Interviewer: What chemical problem does this site pose?

Designer: The target is a secreted protein from Mycobacteriaceae, and the site is a stretch of strands and flanking loops where greasy leucine and methionine side chains lie among polar and charged ones. A 65-residue minibinder has to cover the former while accommodating the latter. All structures and outcomes here are computer predictions of binding, not measurements.

Interviewer: The target sequence is: MALTYPAPAAWLALVTAVVAAPAAGADRPQPVPLYGTYNTFLDHSKQTFNGQPRPSDPSTQAASFTTTCDASGCVAHWLLLDRLTDNPNAPKMYDYRWSNDRWVSSSDYPFHCDDASLVDTRRSDFLMPNGDGSFHGERTFTVGAPGCPGDGPGVYWLPFTLTPS

The binder starts as: SIDPEYIREPNRFILSVLGLPEDTPITKEHFEGLDPHTAKVLKYLVSELPPGIIEEQEEILEILK

Co-folded model of the target and the binder:
Amino acid sequence: MALTYPAPAAWLALVTAVVAAPAAGADRPQPVPLYGTYNTFLDHSKQTFNGQPRPSDPSTQAASFTTTCDASGCVAHWLLLDRLTDNPNAPKMYDYRWSNDRWVSSSDYPFHCDDASLVDTRRSDFLMPNGDGSFHGERTFTVGAPGCPGDGPGVYWLPFTLTPS
Amino acid sequence: SIDPEYIREPNRFILSVLGLPEDTPITKEHFEGLDPHTAKVLKYLVSELPPGIIEEQEEILEILK
Repeated sequence: MALTYPAPAAWLALVTAVVAAPAAGADRPQPVPLYGTYNTFLDHSKQTFNGQPRPSDPSTQAASFTTTCDASGCVAHWLLLDRLTDNPNAPKMYDYRWSNDRWVSSSDYPFHCDDASLVDTRRSDFLMPNGDGSFHGERTFTVGAPGCPGDGPGVYWLPFTLTPS
Repeated sequence: SIDPEYIREPNRFILSVLGLPEDTPITKEHFEGLDPHTAKVLKYLVSELPPGIIEEQEEILEILK
């Protein structure tokens, strides 16, 4: 009879990548833009070591993010814009990758102990969008043995905020 | 005296920001026509490097100014 078209138009409509594309893009959080210059408020007044209060003076750092995206995802390339007279060995370049609902970074960090000695740590950050272009986050420094003199191995934790400047 | 370790891998950072493969030889022409933000970031970075870390470093700074 009227051979309905060999490729039924209905199935071509179903093959419209529209269904797949909207489901993939519309249902998953997209990277919240992290691009430009920011002031970072590091609230060391709330710092802990192994869950115990370990307060220190808060500080502010200026940084830039330049975000690039490709098929494997988006990376925000962080560059510190300030000089760190307290820790001249601190790396000034890190990558933050978008993962689910936040930007994350984890990398080696030469941690400056109270006695000016350096110990290797793993620095880990996340940045959660606040919905207004700013972010809040948490930073940890995980220190293996022997750790800082007097402290030993453990985890330093602090909250921070990131505000467009 | 600031330890250059904090800028130890400027080539990888530059190539990543420019969207170029890791093994791309960096030339001064790569720094032409950049958007204002990227130009400022790379100018800051390259100006902080010791002399001789990047080939054509002075020419690159001239392009970025």

How does it sit?

Designer: Binder helix 1 lays F13 and V17 around target H77. From helix 2, H37 hydrogen-bonds near target Y35, while Y44 and L45 cover target L81, L79 and M93. Each mutant is compared with the working design, the best so far.

Interviewer: What does S to D at position 16 do?

Designer: Predicted affinity decreases sharply. S16, in helix 1, only grazes target T68 and H77, and with aspartate the binder has no reliable placement. Target D95 is nearby, so repulsion may contribute in this sequence.

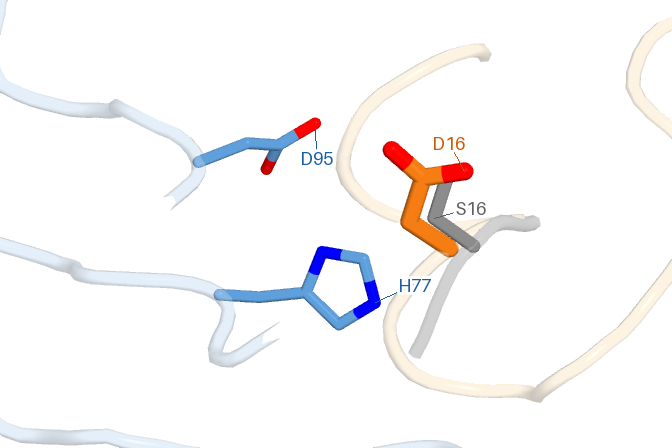
S to D at binder position 16, overlaid on the earlier pose near target H77 and D95, with the old side chain gray, the new one orange and target residues blue. These views use one predicted model apiece and draw its polar contacts as dashes; the description keeps to bonds found in a majority of the models.

Interviewer: And L to D at position 45?

Designer: That is expected to hurt badly. L45 rests on target L79 and M93, and the mutant yields no convincing complex. Burying a carboxylate against nonpolar side chains is probably too costly.

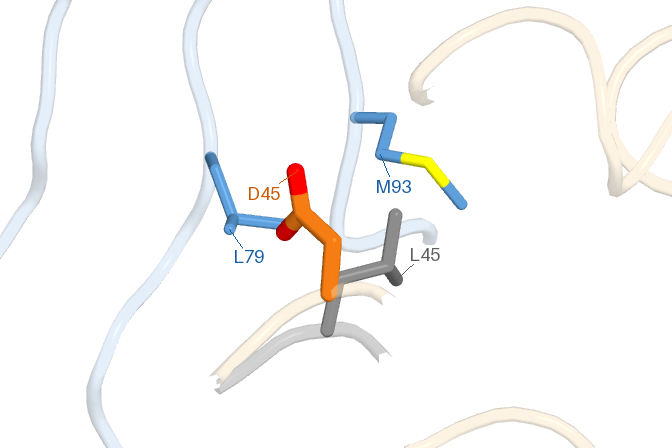
L to D at position 45, overlaid on the earlier pose by target L79 and M93.

Interviewer: What about D to F at position 3?

Designer: It underperforms in silico by a wide margin. D3, in the opening loop, lies against target N89. With a bulky ring there, no dependable pose emerges, and that small original contact doesn't explain why.

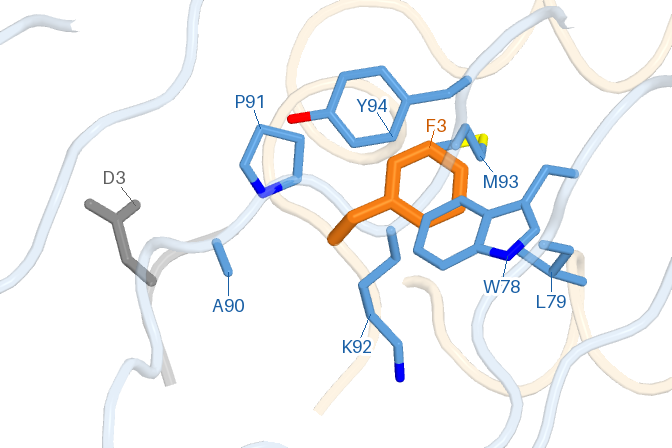
D to F at position 3, overlaid on the earlier pose near target P91, K92 and M93.

Interviewer: Y to W at position 44?

Designer: This is expected to reduce affinity. Y44 leans on target L81 and hydrogen-bonds to its backbone. Tryptophan leaves the docking uncertain, perhaps because its double ring is too large.

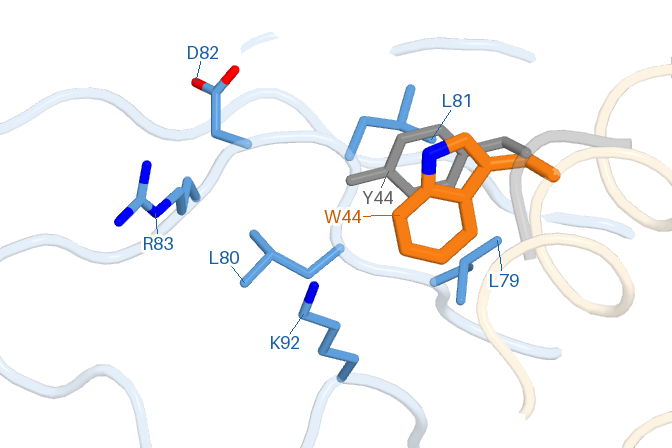
Y to W at position 44, with target L79, L81 and R83.

Interviewer: P to A at position 10?

Designer: Predicted affinity increases. P10, in helix 1, has no consistent contact with the target, whereas alanine reaches target M93. Alanine also restores a backbone NH and generally suits helices, so either packing or helix geometry could be responsible. A10 joins the working design.

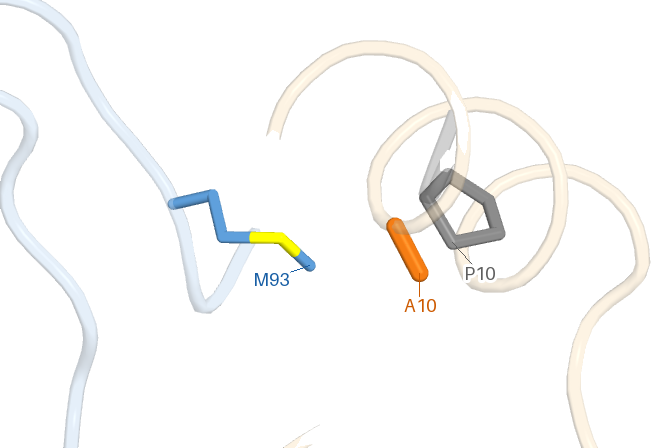
P to A at position 10, with target M93.

Interviewer: Y to N at position 44?

Designer: Expect that to hurt considerably, going by the prediction. In the working design, the tyrosine ring covers target L79 as well as L81. Asparagine can hydrogen-bond but is short and polar, and the pose becomes unreliable, probably for lack of that cover.

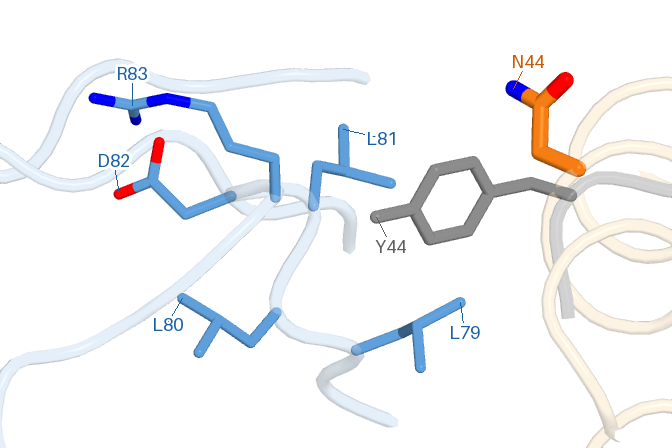
Y to N at position 44, overlaid on the earlier pose near target L79, L81 and R83.

Interviewer: L to F at position 45?

Designer: Predicted affinity falls steeply. Leucine's fit against target L79 and M93 gives way to no settled arrangement. Phenylalanine is also hydrophobic, which suggests that size and shape matter here.

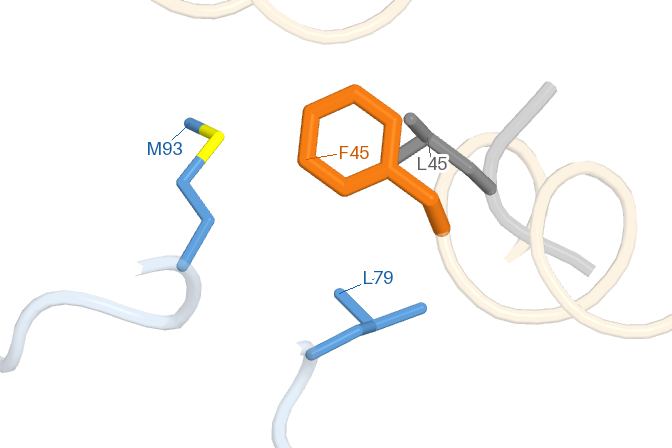
L to F at position 45, with target L79 and M93.

Interviewer: V to Y at position 41?

Designer: The mutant strongly underperforms in silico. V41, in helix 2, just brushes target S64, T66 and L79, and with tyrosine the model cannot place the binder with confidence. A light contact evidently need not mean room for a ring.

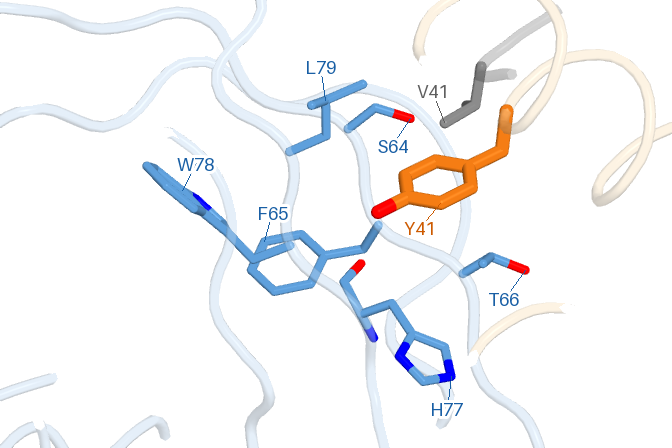
V to Y at position 41, with target S64, T66, H77 and L79.

Interviewer: What happens with F to Q at position 13 together with L to M at position 45?

Designer: The pair is expected to reduce affinity greatly. F13 spans target H77, L79 and M93, sharing the last two with L45. No credible pose remains. Both substitutions disturb the same patch, so the blame can't be divided.

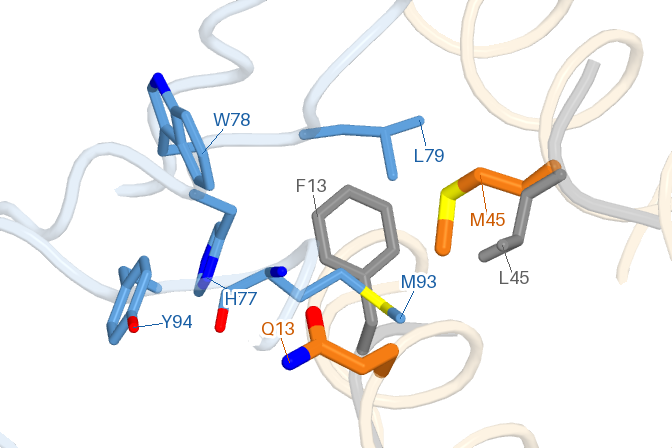
F to Q at position 13 and L to M at position 45, overlaid on the earlier pose near target H77, L79 and M93.

Interviewer: L to K at position 45?

Designer: There is a large decrease in predicted affinity. Lysine brings a charge to where leucine meets target L79 and M93, and the binder finds no clear seat. Neither sign of charge seems to suit this oily spot.

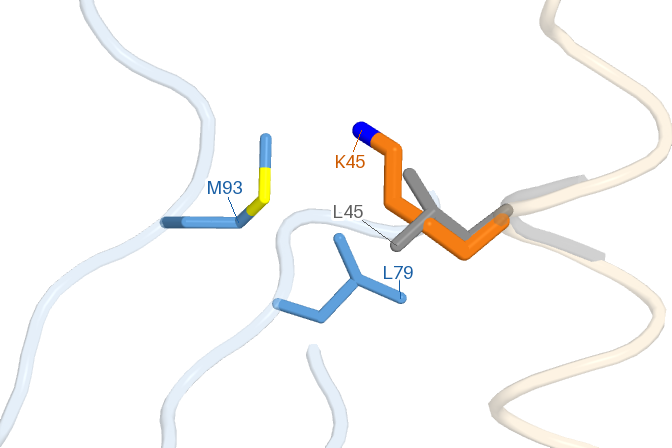
L to K at position 45, overlaid on the earlier pose by target L79 and M93.

Interviewer: F to H at position 13?

Designer: It is expected to hurt. Histidine keeps phenylalanine's contacts with target H77 and M93 but loses L79. The binder shifts, V17 leaves target T66, and the hydrogen bonds from H37 to T66 and from Y44 to the L81 backbone disappear. The larger, less polar ring appears to hold both helices in position.

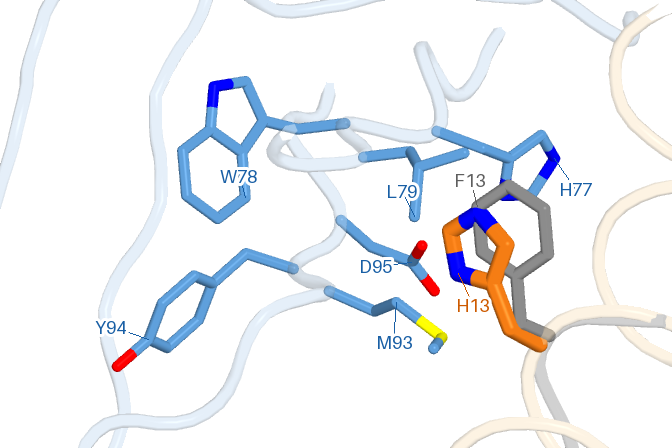
F to H at position 13, with target H77, L79 and M93.

Interviewer: F to L at position 13?

Designer: This one underperforms heavily in silico, with no trustworthy pose. Leucine is nonpolar, but presumably lacks the broad, flat face needed to bridge target H77, L79 and M93.

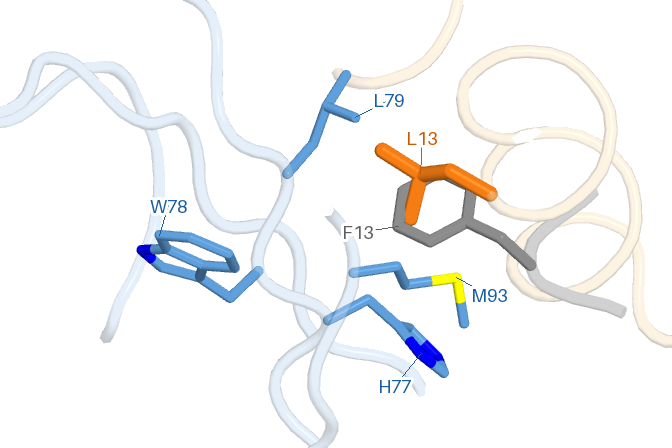
F to L at position 13, with target H77, W78, L79 and M93.

Interviewer: S to Q at position 16, with L to A at position 45?

Designer: Predicted affinity drops a long way. Glutamine lengthens a side chain that hardly meets target T68 and H77, while alanine shortens the one lying on L79 and M93. The docking is unresolved. Lost packing is plausible, but this mutant isolates neither substitution.

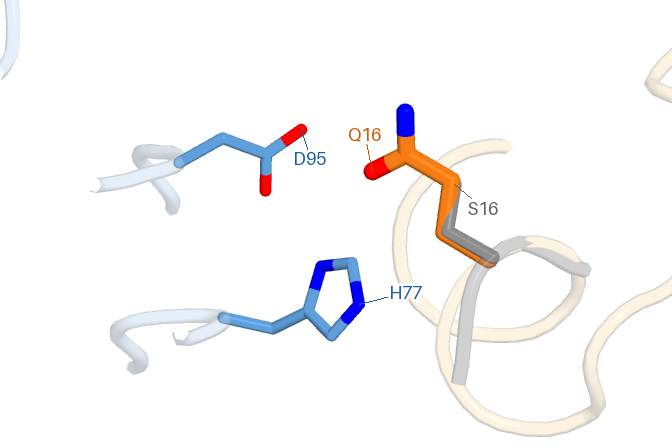
S to Q at position 16, overlaid on the earlier pose near target H77 and D95.

Interviewer: L to I at position 45?

Designer: That is expected to reduce affinity substantially. Isoleucine retains target L79 but loses M93, and binder H37 switches its hydrogen bond from target T66 to S64. The two side chains are isomers, so branching nearer the backbone probably spoils the fit.

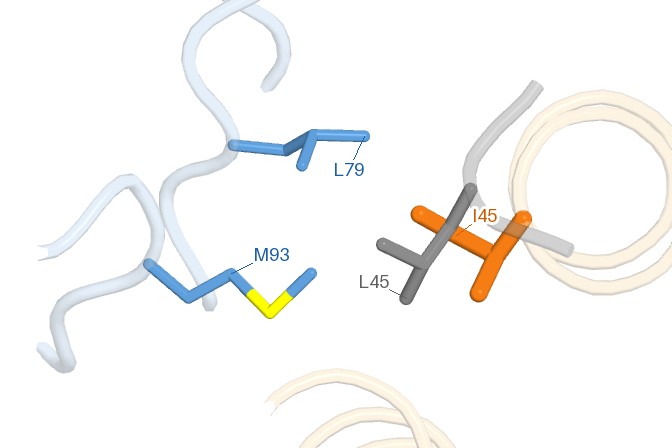
L to I at position 45, with target L79 and M93.

Interviewer: Y to F at position 44?

Designer: The mutant outperforms the working design in silico. Phenylalanine still covers target L79 and L81, though the hydrogen bond to the L81 backbone is gone. Taken with tryptophan and asparagine, this suggests that the six-membered ring is what counts, and that the hydroxyl may not repay the cost of shedding water. F44 is carried forward.

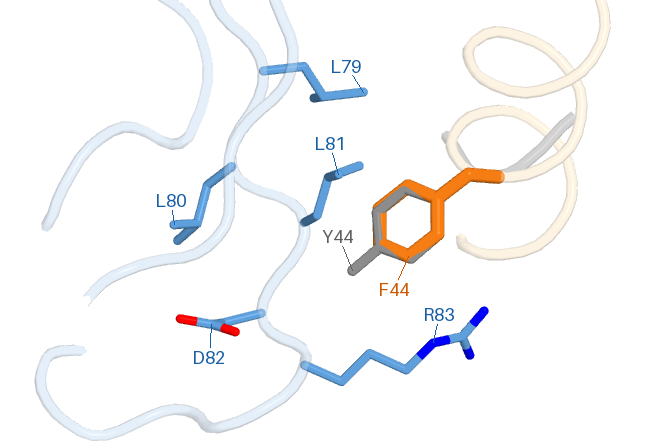
Y to F at position 44, with target L79, L81 and R83.

Interviewer: S to D at position 16, together with L to K at position 20?

Designer: Together they are expected to enhance affinity, and both enter the working design. D16 lies against target H77, which serine only grazed, although it sits close to the like charge of target D95. Loop position 20 makes no lasting target contact as leucine or lysine.

The contacts don't explain why aspartate fares so differently from before. K20 might offset its charge, but A10 and F44 are also present now, so no single substitution earns the credit.

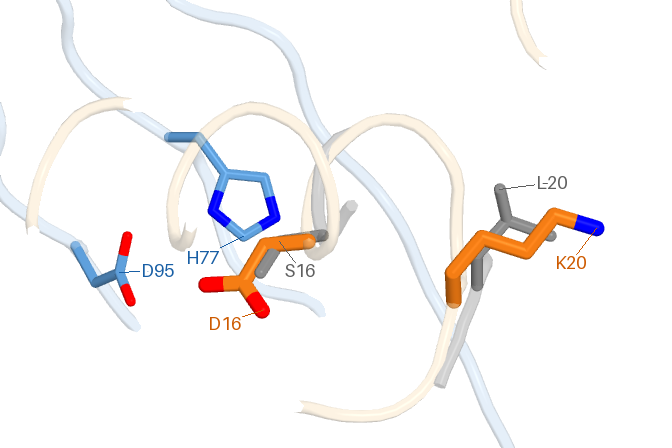
S to D at position 16 and L to K at position 20, with target H77 and D95.

Interviewer: L to A at position 45, on its own?

Designer: Predicted affinity decreases greatly. Alanine loses target L79 and M93 and makes no stable contact in their place. Binder A10 takes over from E9 against M93, and E48 gains a salt bridge to target K92, but these apparently can't make up for the gap. L45 stays.

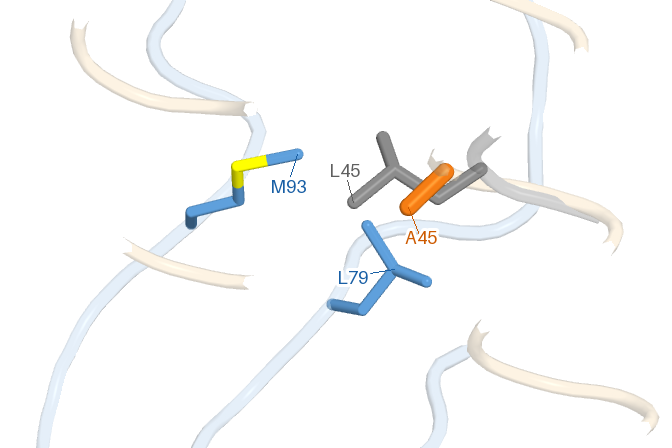
L to A at position 45, with target L79 and M93.

Interviewer: Which design is best overall?

Designer: The one carrying A10, D16, K20 and F44. It far outperforms the start in silico, and its interface is confidently modelled.

Its sequence is: SIDPEYIREANRFILDVLGKPEDTPITKEHFEGLDPHTAKVLKFLVSELPPGIIEEQEEILEILK

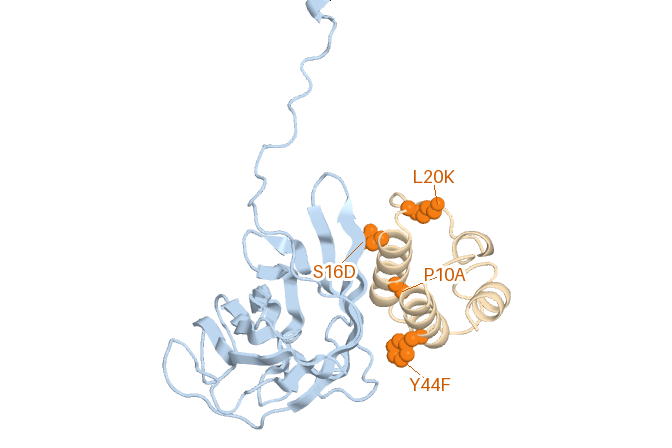
The whole final complex, with the target pale blue, the binder pale orange and side chains that differ from the start as orange spheres.

Interviewer: So what does this target want from a binder?

Designer: The predictions favor closely fitted hydrophobic cover over target L79 and M93. That means phenylalanine at binder position 13, also reaching target H77, leucine at 45, and phenylalanine at 44, extending to target L81 and R83. Alanine is preferred over proline at 10, while aspartate at 16 is supported only alongside A10, K20 and F44.

Around that core, binder V17 meets target T66 and H77, H37 hydrogen-bonds to T66 and the F65 backbone, D35 and T38 hydrogen-bond to target Y35, and E48 pairs with target R83. These contacts are modelled, but no substitution probes them directly.

The predictions argue against charge, truncation or a different shape at 45, smaller or more polar side chains at 13, asparagine or tryptophan at 44, and bulky rings at 3 and 41.